Q: The target is a bacterial multi-ubiquitin domain-containing protein, possibly just one domain of it: MNDHKITILINQTPYHFEQDTLSPQNFRDAVHAPGEYEVWQILKSPDPEGQLPKDDLQVTSEVLIKSGQHYRVVPPGTFGGTDGV

The starting design is a 94-residue minibinder: SEAERARRRRLRKLLRKAIRRLQRLLRGGVDLKSEEYKNAVNRIANLLKQLGILYYYADYINLFREIGDEKELIDIVDNFGKYVESYNEAEERQ

This is the structural model for those sequences.
Amino acid sequence: MNDHKITILINQTPYHFEQDTLSPQNFRDAVHAPGEYEVWQILKSPDPEGQLPKDDLQVTSEVLIKSGQHYRVVPPGTFGGTDGV
Amino acid sequence: SEAERARRRRLRKLLRKAIRRLQRLLRGGVDLKSEEYKNAVNRIANLLKQLGILYYYADYINLFREIGDEKELIDIVDNFGKYVESYNEAEERQ
């Protein structure tokens, strides 16, 4: 039963998938989030000061996943925009 | 202080070397149950602890110990290495 191909982190929790593409809805379903939640790929570590990485990429269509990638599924307005310049 | 910044810079360099060693072991087909593999993982965990960032990366350390597929682990360590590189860049910025 442990025959999985890809392990990613979503909201700092490991999830196992037997497929290598995920839609935004697949991410939301994995964490039981409502459909208005945004999906973001985390591309950099947090700053030592605890600020969020600036270069995160919102997932708006199917993406290829690879083991060890980190994603967040969050309420609308949590990430994004140009605030904090 | 300059001394603490120099110590942390040294630790970051050792962490990068430790990650590269783990990558080489995995690509060379190391036995995932061996003391050699376990020691390589533990060294990374200890360096993260000394840098005060183990909390951010503990899940990766758990994956290095849990996953039994070397091909998958190569990908996981590569992605972990990307996050460490971005941490290094953020630290050098201050």
């Amino acid at each position: 039963m442990n025959d999985h191909k890809i392990t990613i982190l979503i909201n700092q929790t490991p999830y196992h998938f037997e497929q290598d593409t995920l839609s935004p809805q697949n991410f939301r379903d994995a964490v039981h989030a409502p459909g208005e939640y945004e999906v973001w790929q985390i591309l950099k570590s947090p700053d030592p000061e605890g600020q969020l990485p600036k270069d995160d990429l919102q997932v708006t269509s199917e993406v290829l996943i690879k083991s060890g990638q980190h994603y967040r599924v969050v309420p609308p307005g949590t990430f994004g925009g140009t605030d904090g310049v | 202080s300059e001394a603490e910044r120099a110590r942390r810079r040294r630790l970051r360099k050792l962490l990068r070397k430790a990650i590269r060693r783990l990558q080489r072991l995995l690509r060379g087909g190391v036995d995932l149950k061996s003391e050699e593999y376990k020691n390589a993982v533990n060294r990374i965990a200890n360096l993260l602890k000394q840098l005060g960032i183990l909390y951010y990366y503990a899940d990766y350390i758990n994956l290095f110990r849990e996953i039994g597929d070397e091909k998958e682990l190569i990908d996981i360590v590569d992605n972990f290495g990307k996050y460490v590189e971005s941490y290094n860049e953020a630290e050098e910025r201050q």

How does it sit on the target?

A: Every structure and outcome here is a computed estimate, not a measurement. The binder presents helices 3 and 4. Its Leu63 and Tyr60 rest on target strand residues Thr7 and Leu9, while its Glu72, Ile76 and Asn79 meet the target loop around Ser67 and Gly68. Binder Tyr57, Tyr83 and Ser86 engage another target loop, around Lys44 and Ser45.

Q: Tell me what the binder swap Leu63Ile does to affinity.

A: It lowers predicted affinity. Leu63 lies against target Thr7, and with isoleucine the binder has no reliable placement. Branching closer to the backbone may fit this spot poorly.

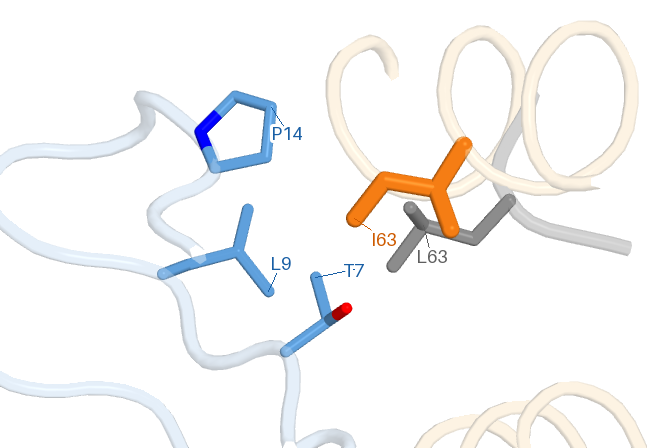
Leu63Ile near target Thr7, Leu9 and Pro14, with the old side chain gray, the new one orange and target residues blue. Dashes in these pictures mark polar contacts in a single prediction; only those that persist from model to model count as bonds in the text.

Q: Does Leu63Phe + Tyr83Asp + Glu91Lys + Arg93Phe bind less well than the start?

A: Yes, less well in the prediction, and its position is uncertain. Binder Tyr83 normally nestles among target Ile42, Leu43, Lys44 and His70, hydrogen-bonding to the backbones of Ile42 and His70. A short, charged aspartate probably cannot replace that ring, though the other swaps may share the blame.

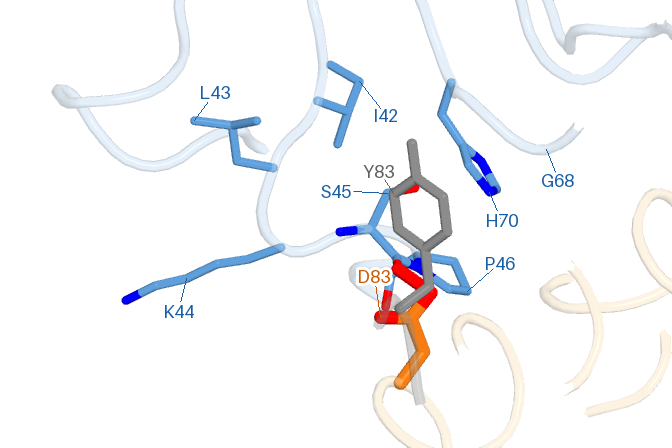
Tyr83Asp beside target Ile42 through Pro46 and His70.

Q: How does Glu72Asp stack up against the start?

A: Behind it on predicted binding. Glu72 hydrogen-bonds to target Thr7, including its backbone, and to Ser67. Aspartate keeps the charge but gives no dependable pose, so charge alone seems insufficient.

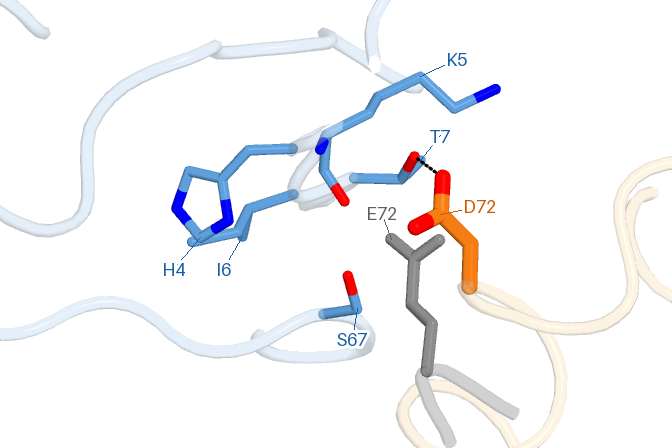
Glu72Asp near target Lys5, Ile6, Thr7 and Ser67.

Q: Does Ala90Met show enhanced affinity?

A: No, computed affinity is comparable. Neither side chain holds a lasting contact with the target, and the start remains the best design so far.

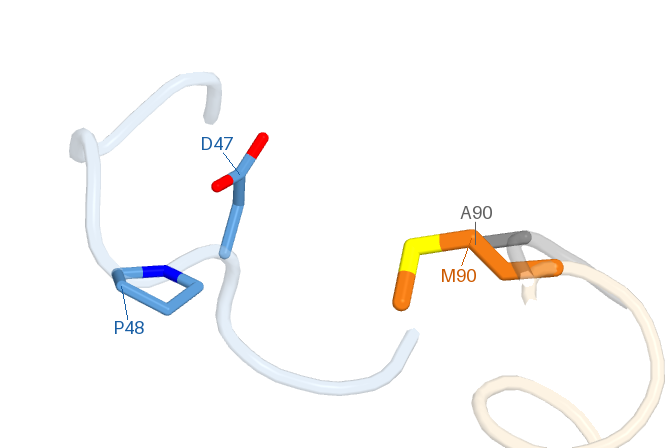
Ala90Met near target Asp47 and Pro48.

Q: What does Leu63Asn do to affinity?

A: It lowers modelled affinity. Leucine's contact with target Thr7 gives way to an unsettled complex. Asparagine is similar in size but polar, which suggests a preference for a nonpolar surface here.

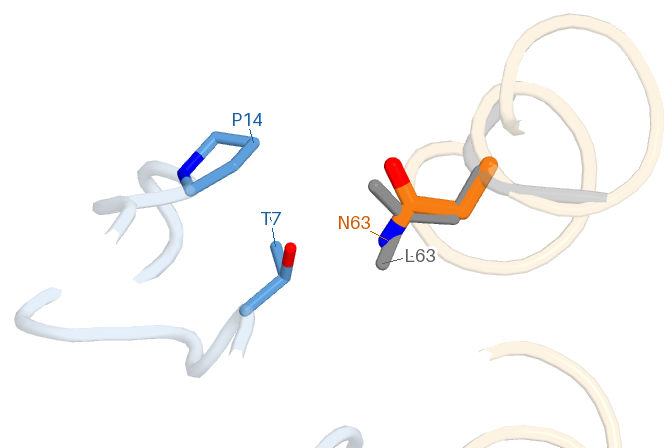
Leu63Asn laid onto the earlier design's pose, near target Thr7 and Pro14.

Q: Does Phe64Met bind less well than the start?

A: No, it is predicted to bind better, and it carries forward. Neither residue steadily touches the target. Elsewhere, binder Tyr56, Tyr87 and Ala90 gain contacts with target Pro46, Pro48 and Asp47 respectively, while binder Ile76 loses target Gly68. Flexible methionine may let the helices settle differently against the proline-bearing loop.

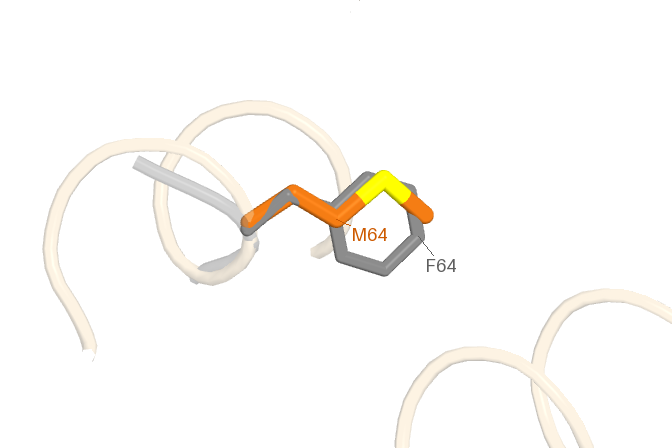
Phe64Met, with no target residue close enough to draw.

Q: How does Tyr56Val + Asp59Ser + Leu63Tyr + Ser86Glu compare with that new best?

A: Far behind on predicted binding, with no trustworthy pose. The original residues touch target Pro46, Leu9, Thr7 and Lys44 respectively, and binder Ser86 also hydrogen-bonds to the target's Ser45 backbone. With so much disturbed, no single cause stands out.

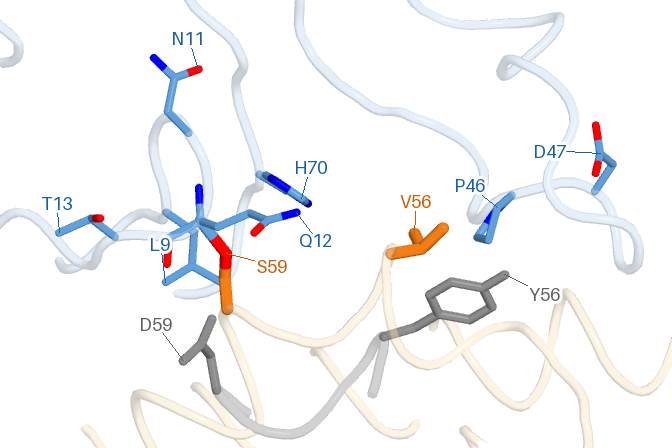
Asp59Ser and Tyr56Val near target Leu9, Gln12 and Pro46.

Q: Does Tyr56Leu + Leu63Ser + Glu72Thr + Glu91Val enhance affinity?

A: No, expected affinity is greatly diminished, and the placement is unclear. Smaller side chains replace those reaching target Pro46, Thr7, Ser67 and Pro48. Lost reach at both ends of the interface is plausible, but the effects cannot be separated.

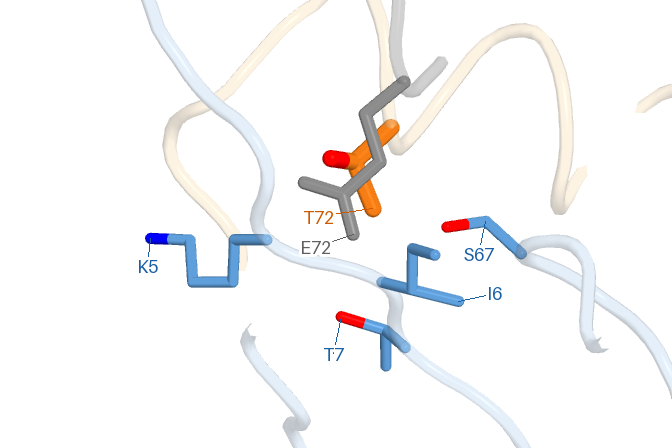
Glu72Thr near target Lys5, Ile6, Thr7 and Ser67.

Q: Tell me what Val84Asn does.

A: It sharply lowers predicted affinity and leaves no reliable pose. Val84 only grazes target Ser45, so contacts hardly explain this. Asparagine might unsettle helix 4 or its packing within the binder.

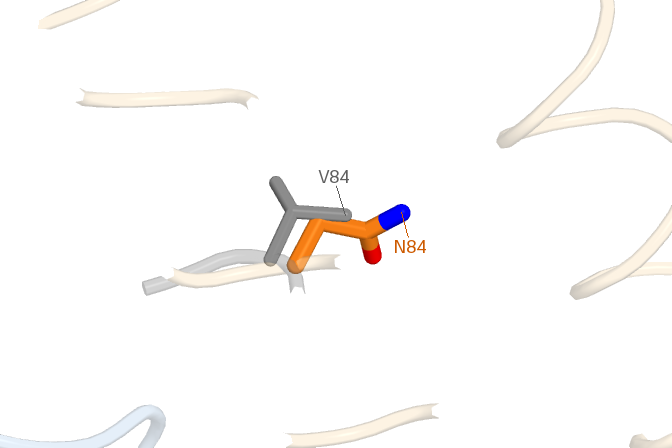
Val84Asn, with no target residue close enough to draw.

Q: Does Tyr60Arg bind less well than the best design so far?

A: Yes, far less well, as modelled. Tyr60 lies against target Leu9 and Gly68 and hydrogen-bonds to the Gly68 backbone. Arginine yields no settled complex, perhaps because a flexible, charged chain covers this patch poorly.

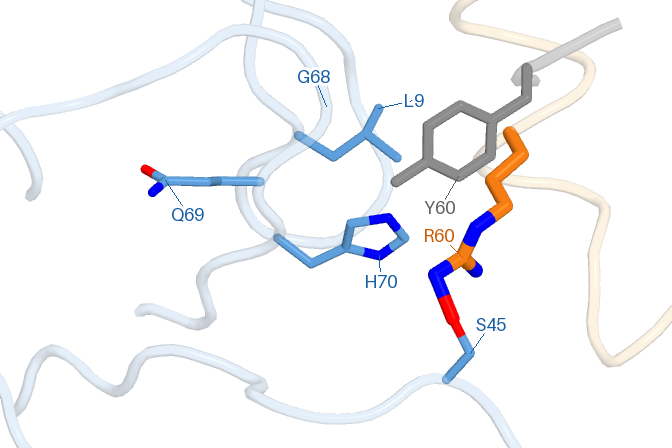
Tyr60Arg near target Leu9, Gly68 and His70.

Q: How does Asn79Arg stack up?

A: Far behind in computed binding. Asn79 hydrogen-bonds to the target's Ser67 backbone and sits against Gly68. With arginine the pose is uncertain, and its bulk may not fit so close to the loop.

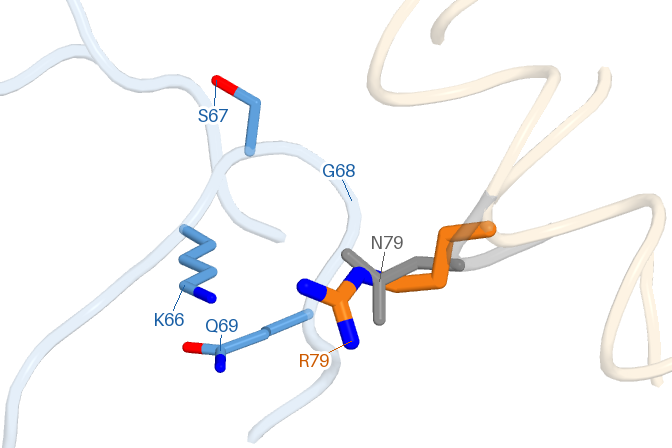
Asn79Arg beside target Lys66 through Gln69.

Q: Does Asp59Pro show enhanced affinity?

A: Yes, predicted affinity is greatly enhanced, and the swap is kept alongside Met64. Both residues touch target Leu9, but binder Asp75 now meets target Lys66, and binder Ile76 regains target Gly68. Proline often disrupts helices, yet here its nonpolar ring may suit Leu9 better than a charge does, or hold the backbone in a useful shape.

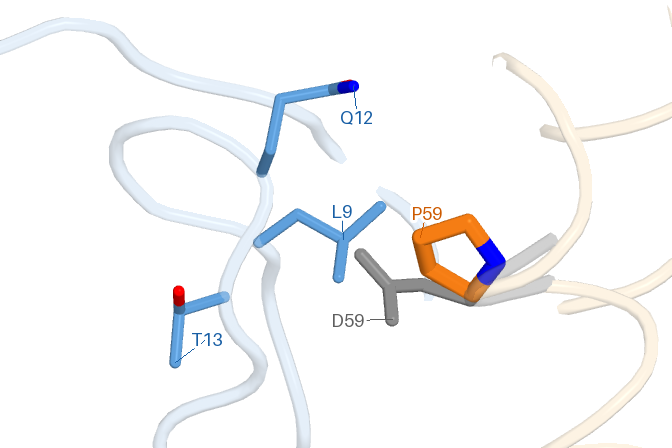
Asp59Pro near target Leu9, Gln12 and Thr13.

Q: What does Glu72Asn do to that design?

A: It leaves predicted affinity about unchanged, so Glu72 stays. Asparagine keeps hydrogen bonds to target Thr7 and Ser67, but loses the Thr7 backbone bond and the packing against Ser67. New contacts from binder Leu63 to target Pro14 and binder Ile67 to target Thr7 may compensate. Shortness alone therefore seems not to explain aspartate's result, although that swap is in an earlier design.

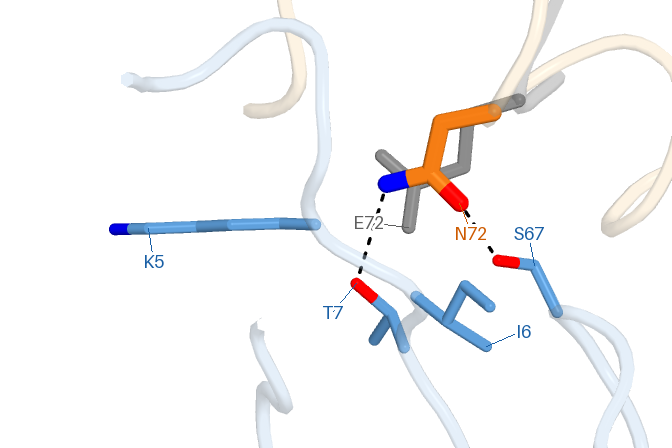
Glu72Asn near target Lys5, Ile6, Thr7 and Ser67.

Q: Does Ala45Lys + Tyr56His + Tyr60Phe + Glu89Lys bind less well?

A: Yes, far less well by prediction. His56 still touches target Pro46, and binder positions 45 and 89 have no steady contact before or after. Phe60 still covers target Leu9 and Gly68, but lacks the hydroxyl for bonding to the Gly68 backbone. That loss is a plausible cause, though it is not isolated.

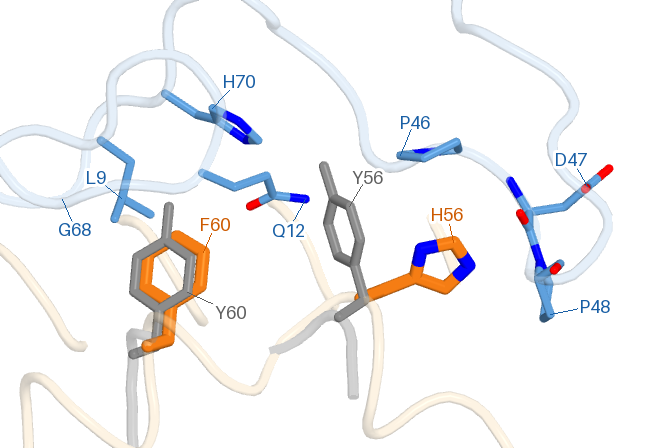
Tyr56His and Tyr60Phe near target Leu9, Pro46 and Gly68.

Q: How does Leu14Glu + Ala45Lys + Leu63Met + Asn88Leu stack up against the best design so far?

A: Ahead of it on predicted binding, and all four carry forward. Met63 keeps leucine's contact with target Thr7 and adds Leu9, as may suit a long, unbranched, nonpolar chain. Binder Tyr87 also picks up target Asp47. The other swapped positions make no lasting target contact but could act indirectly, so the credit belongs to the set.

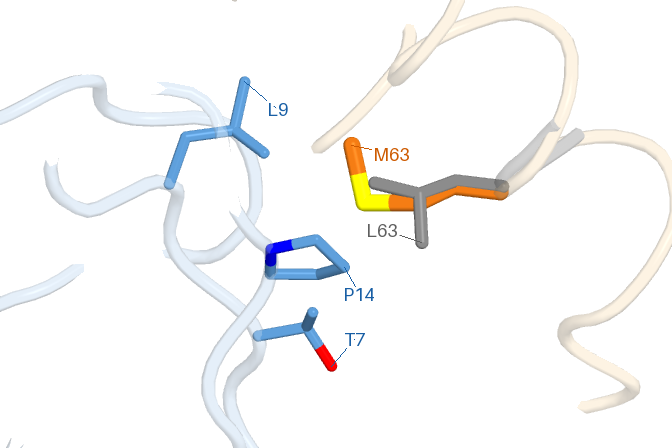
Leu63Met near target Thr7, Leu9 and Pro14.

Q: Does Tyr57Ile enhance affinity over that design?

A: No, modelled affinity is greatly diminished. Tyr57 hydrogen-bonds to target Ser45, whereas isoleucine makes no steady contact. Binder Tyr56, Tyr87 and Glu91 also lose target Pro46, Asp47 and Pro48 respectively, suggesting that Tyr57 helps hold this whole loop against the binder.

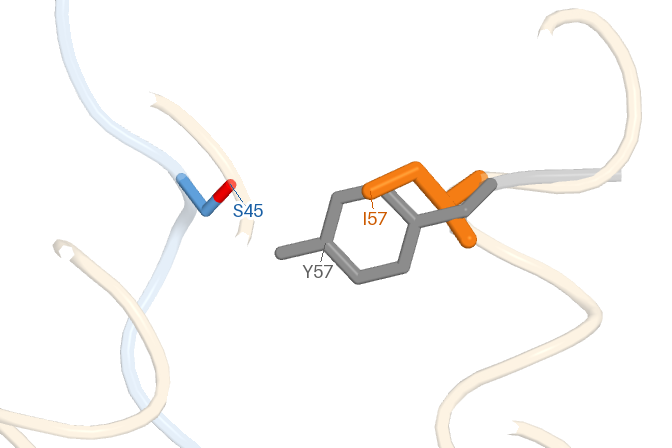
Tyr57Ile near target Ser45.

Q: Tell me what Lys71Leu does to affinity.

A: It lowers predicted affinity, so Lys71 stays. Neither residue consistently touches the target, and the contacts do not explain the drop.

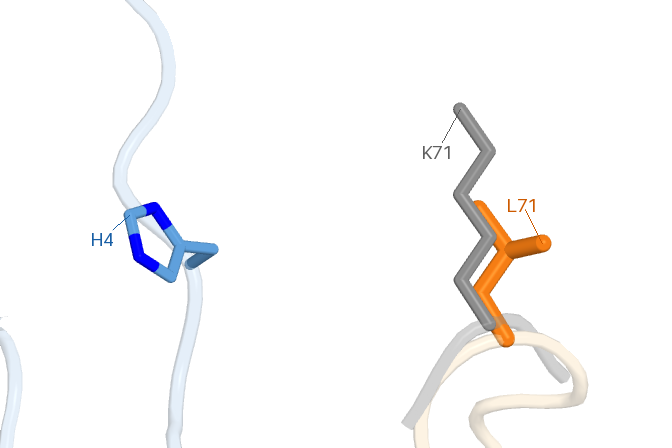
Lys71Leu near target His4.

Q: Which design is best overall?

A: The one carrying Leu14Glu + Ala45Lys + Asp59Pro + Leu63Met + Phe64Met + Asn88Leu. It is predicted to bind far better than the start, with a confidently modelled interface.

Its sequence is: SEAERARRRRLRKELRKAIRRLQRLLRGGVDLKSEEYKNAVNRIKNLLKQLGILYYYAPYINMMREIGDEKELIDIVDNFGKYVESYLEAEERQ

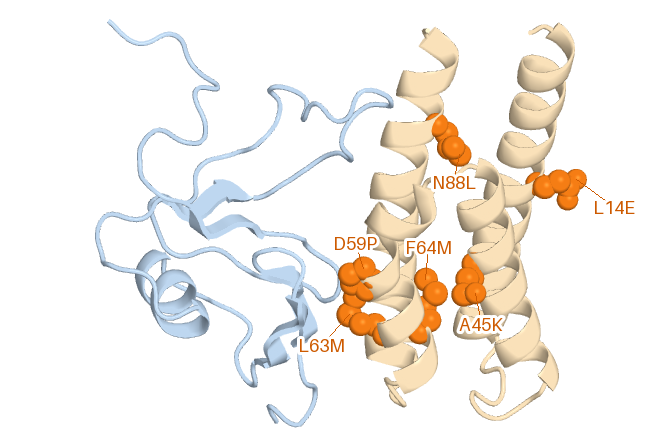
The whole final complex, with the target pale blue, the binder pale orange and side chains that differ from the start as orange spheres.

Q: What does this target want from a binder?

A: The predictions favor nonpolar cover over target Thr7 and Leu9: proline at binder position 59, and leucine or methionine at 63. For the target's Ser67 and Gly68 loop, they favor well-fitted hydrogen-bonding partners, namely binder Tyr60, compact Asn79, and glutamate or asparagine at 72. Along target Ile42 to Pro48, binder Tyr57 and Tyr83 appear to be the anchors, supported by Tyr56, Ser86 and Tyr87. Binder Met64 and Val84 are preferred despite little or no direct contact.

In the binder, the predictions argue against arginine at 60 or 79, isoleucine at 57 or 63, asparagine at 63 or 84, aspartate at 72 and leucine at 71. Removing the Tyr60 hydroxyl or the Tyr83 ring also looks risky, though that evidence comes from combined swaps.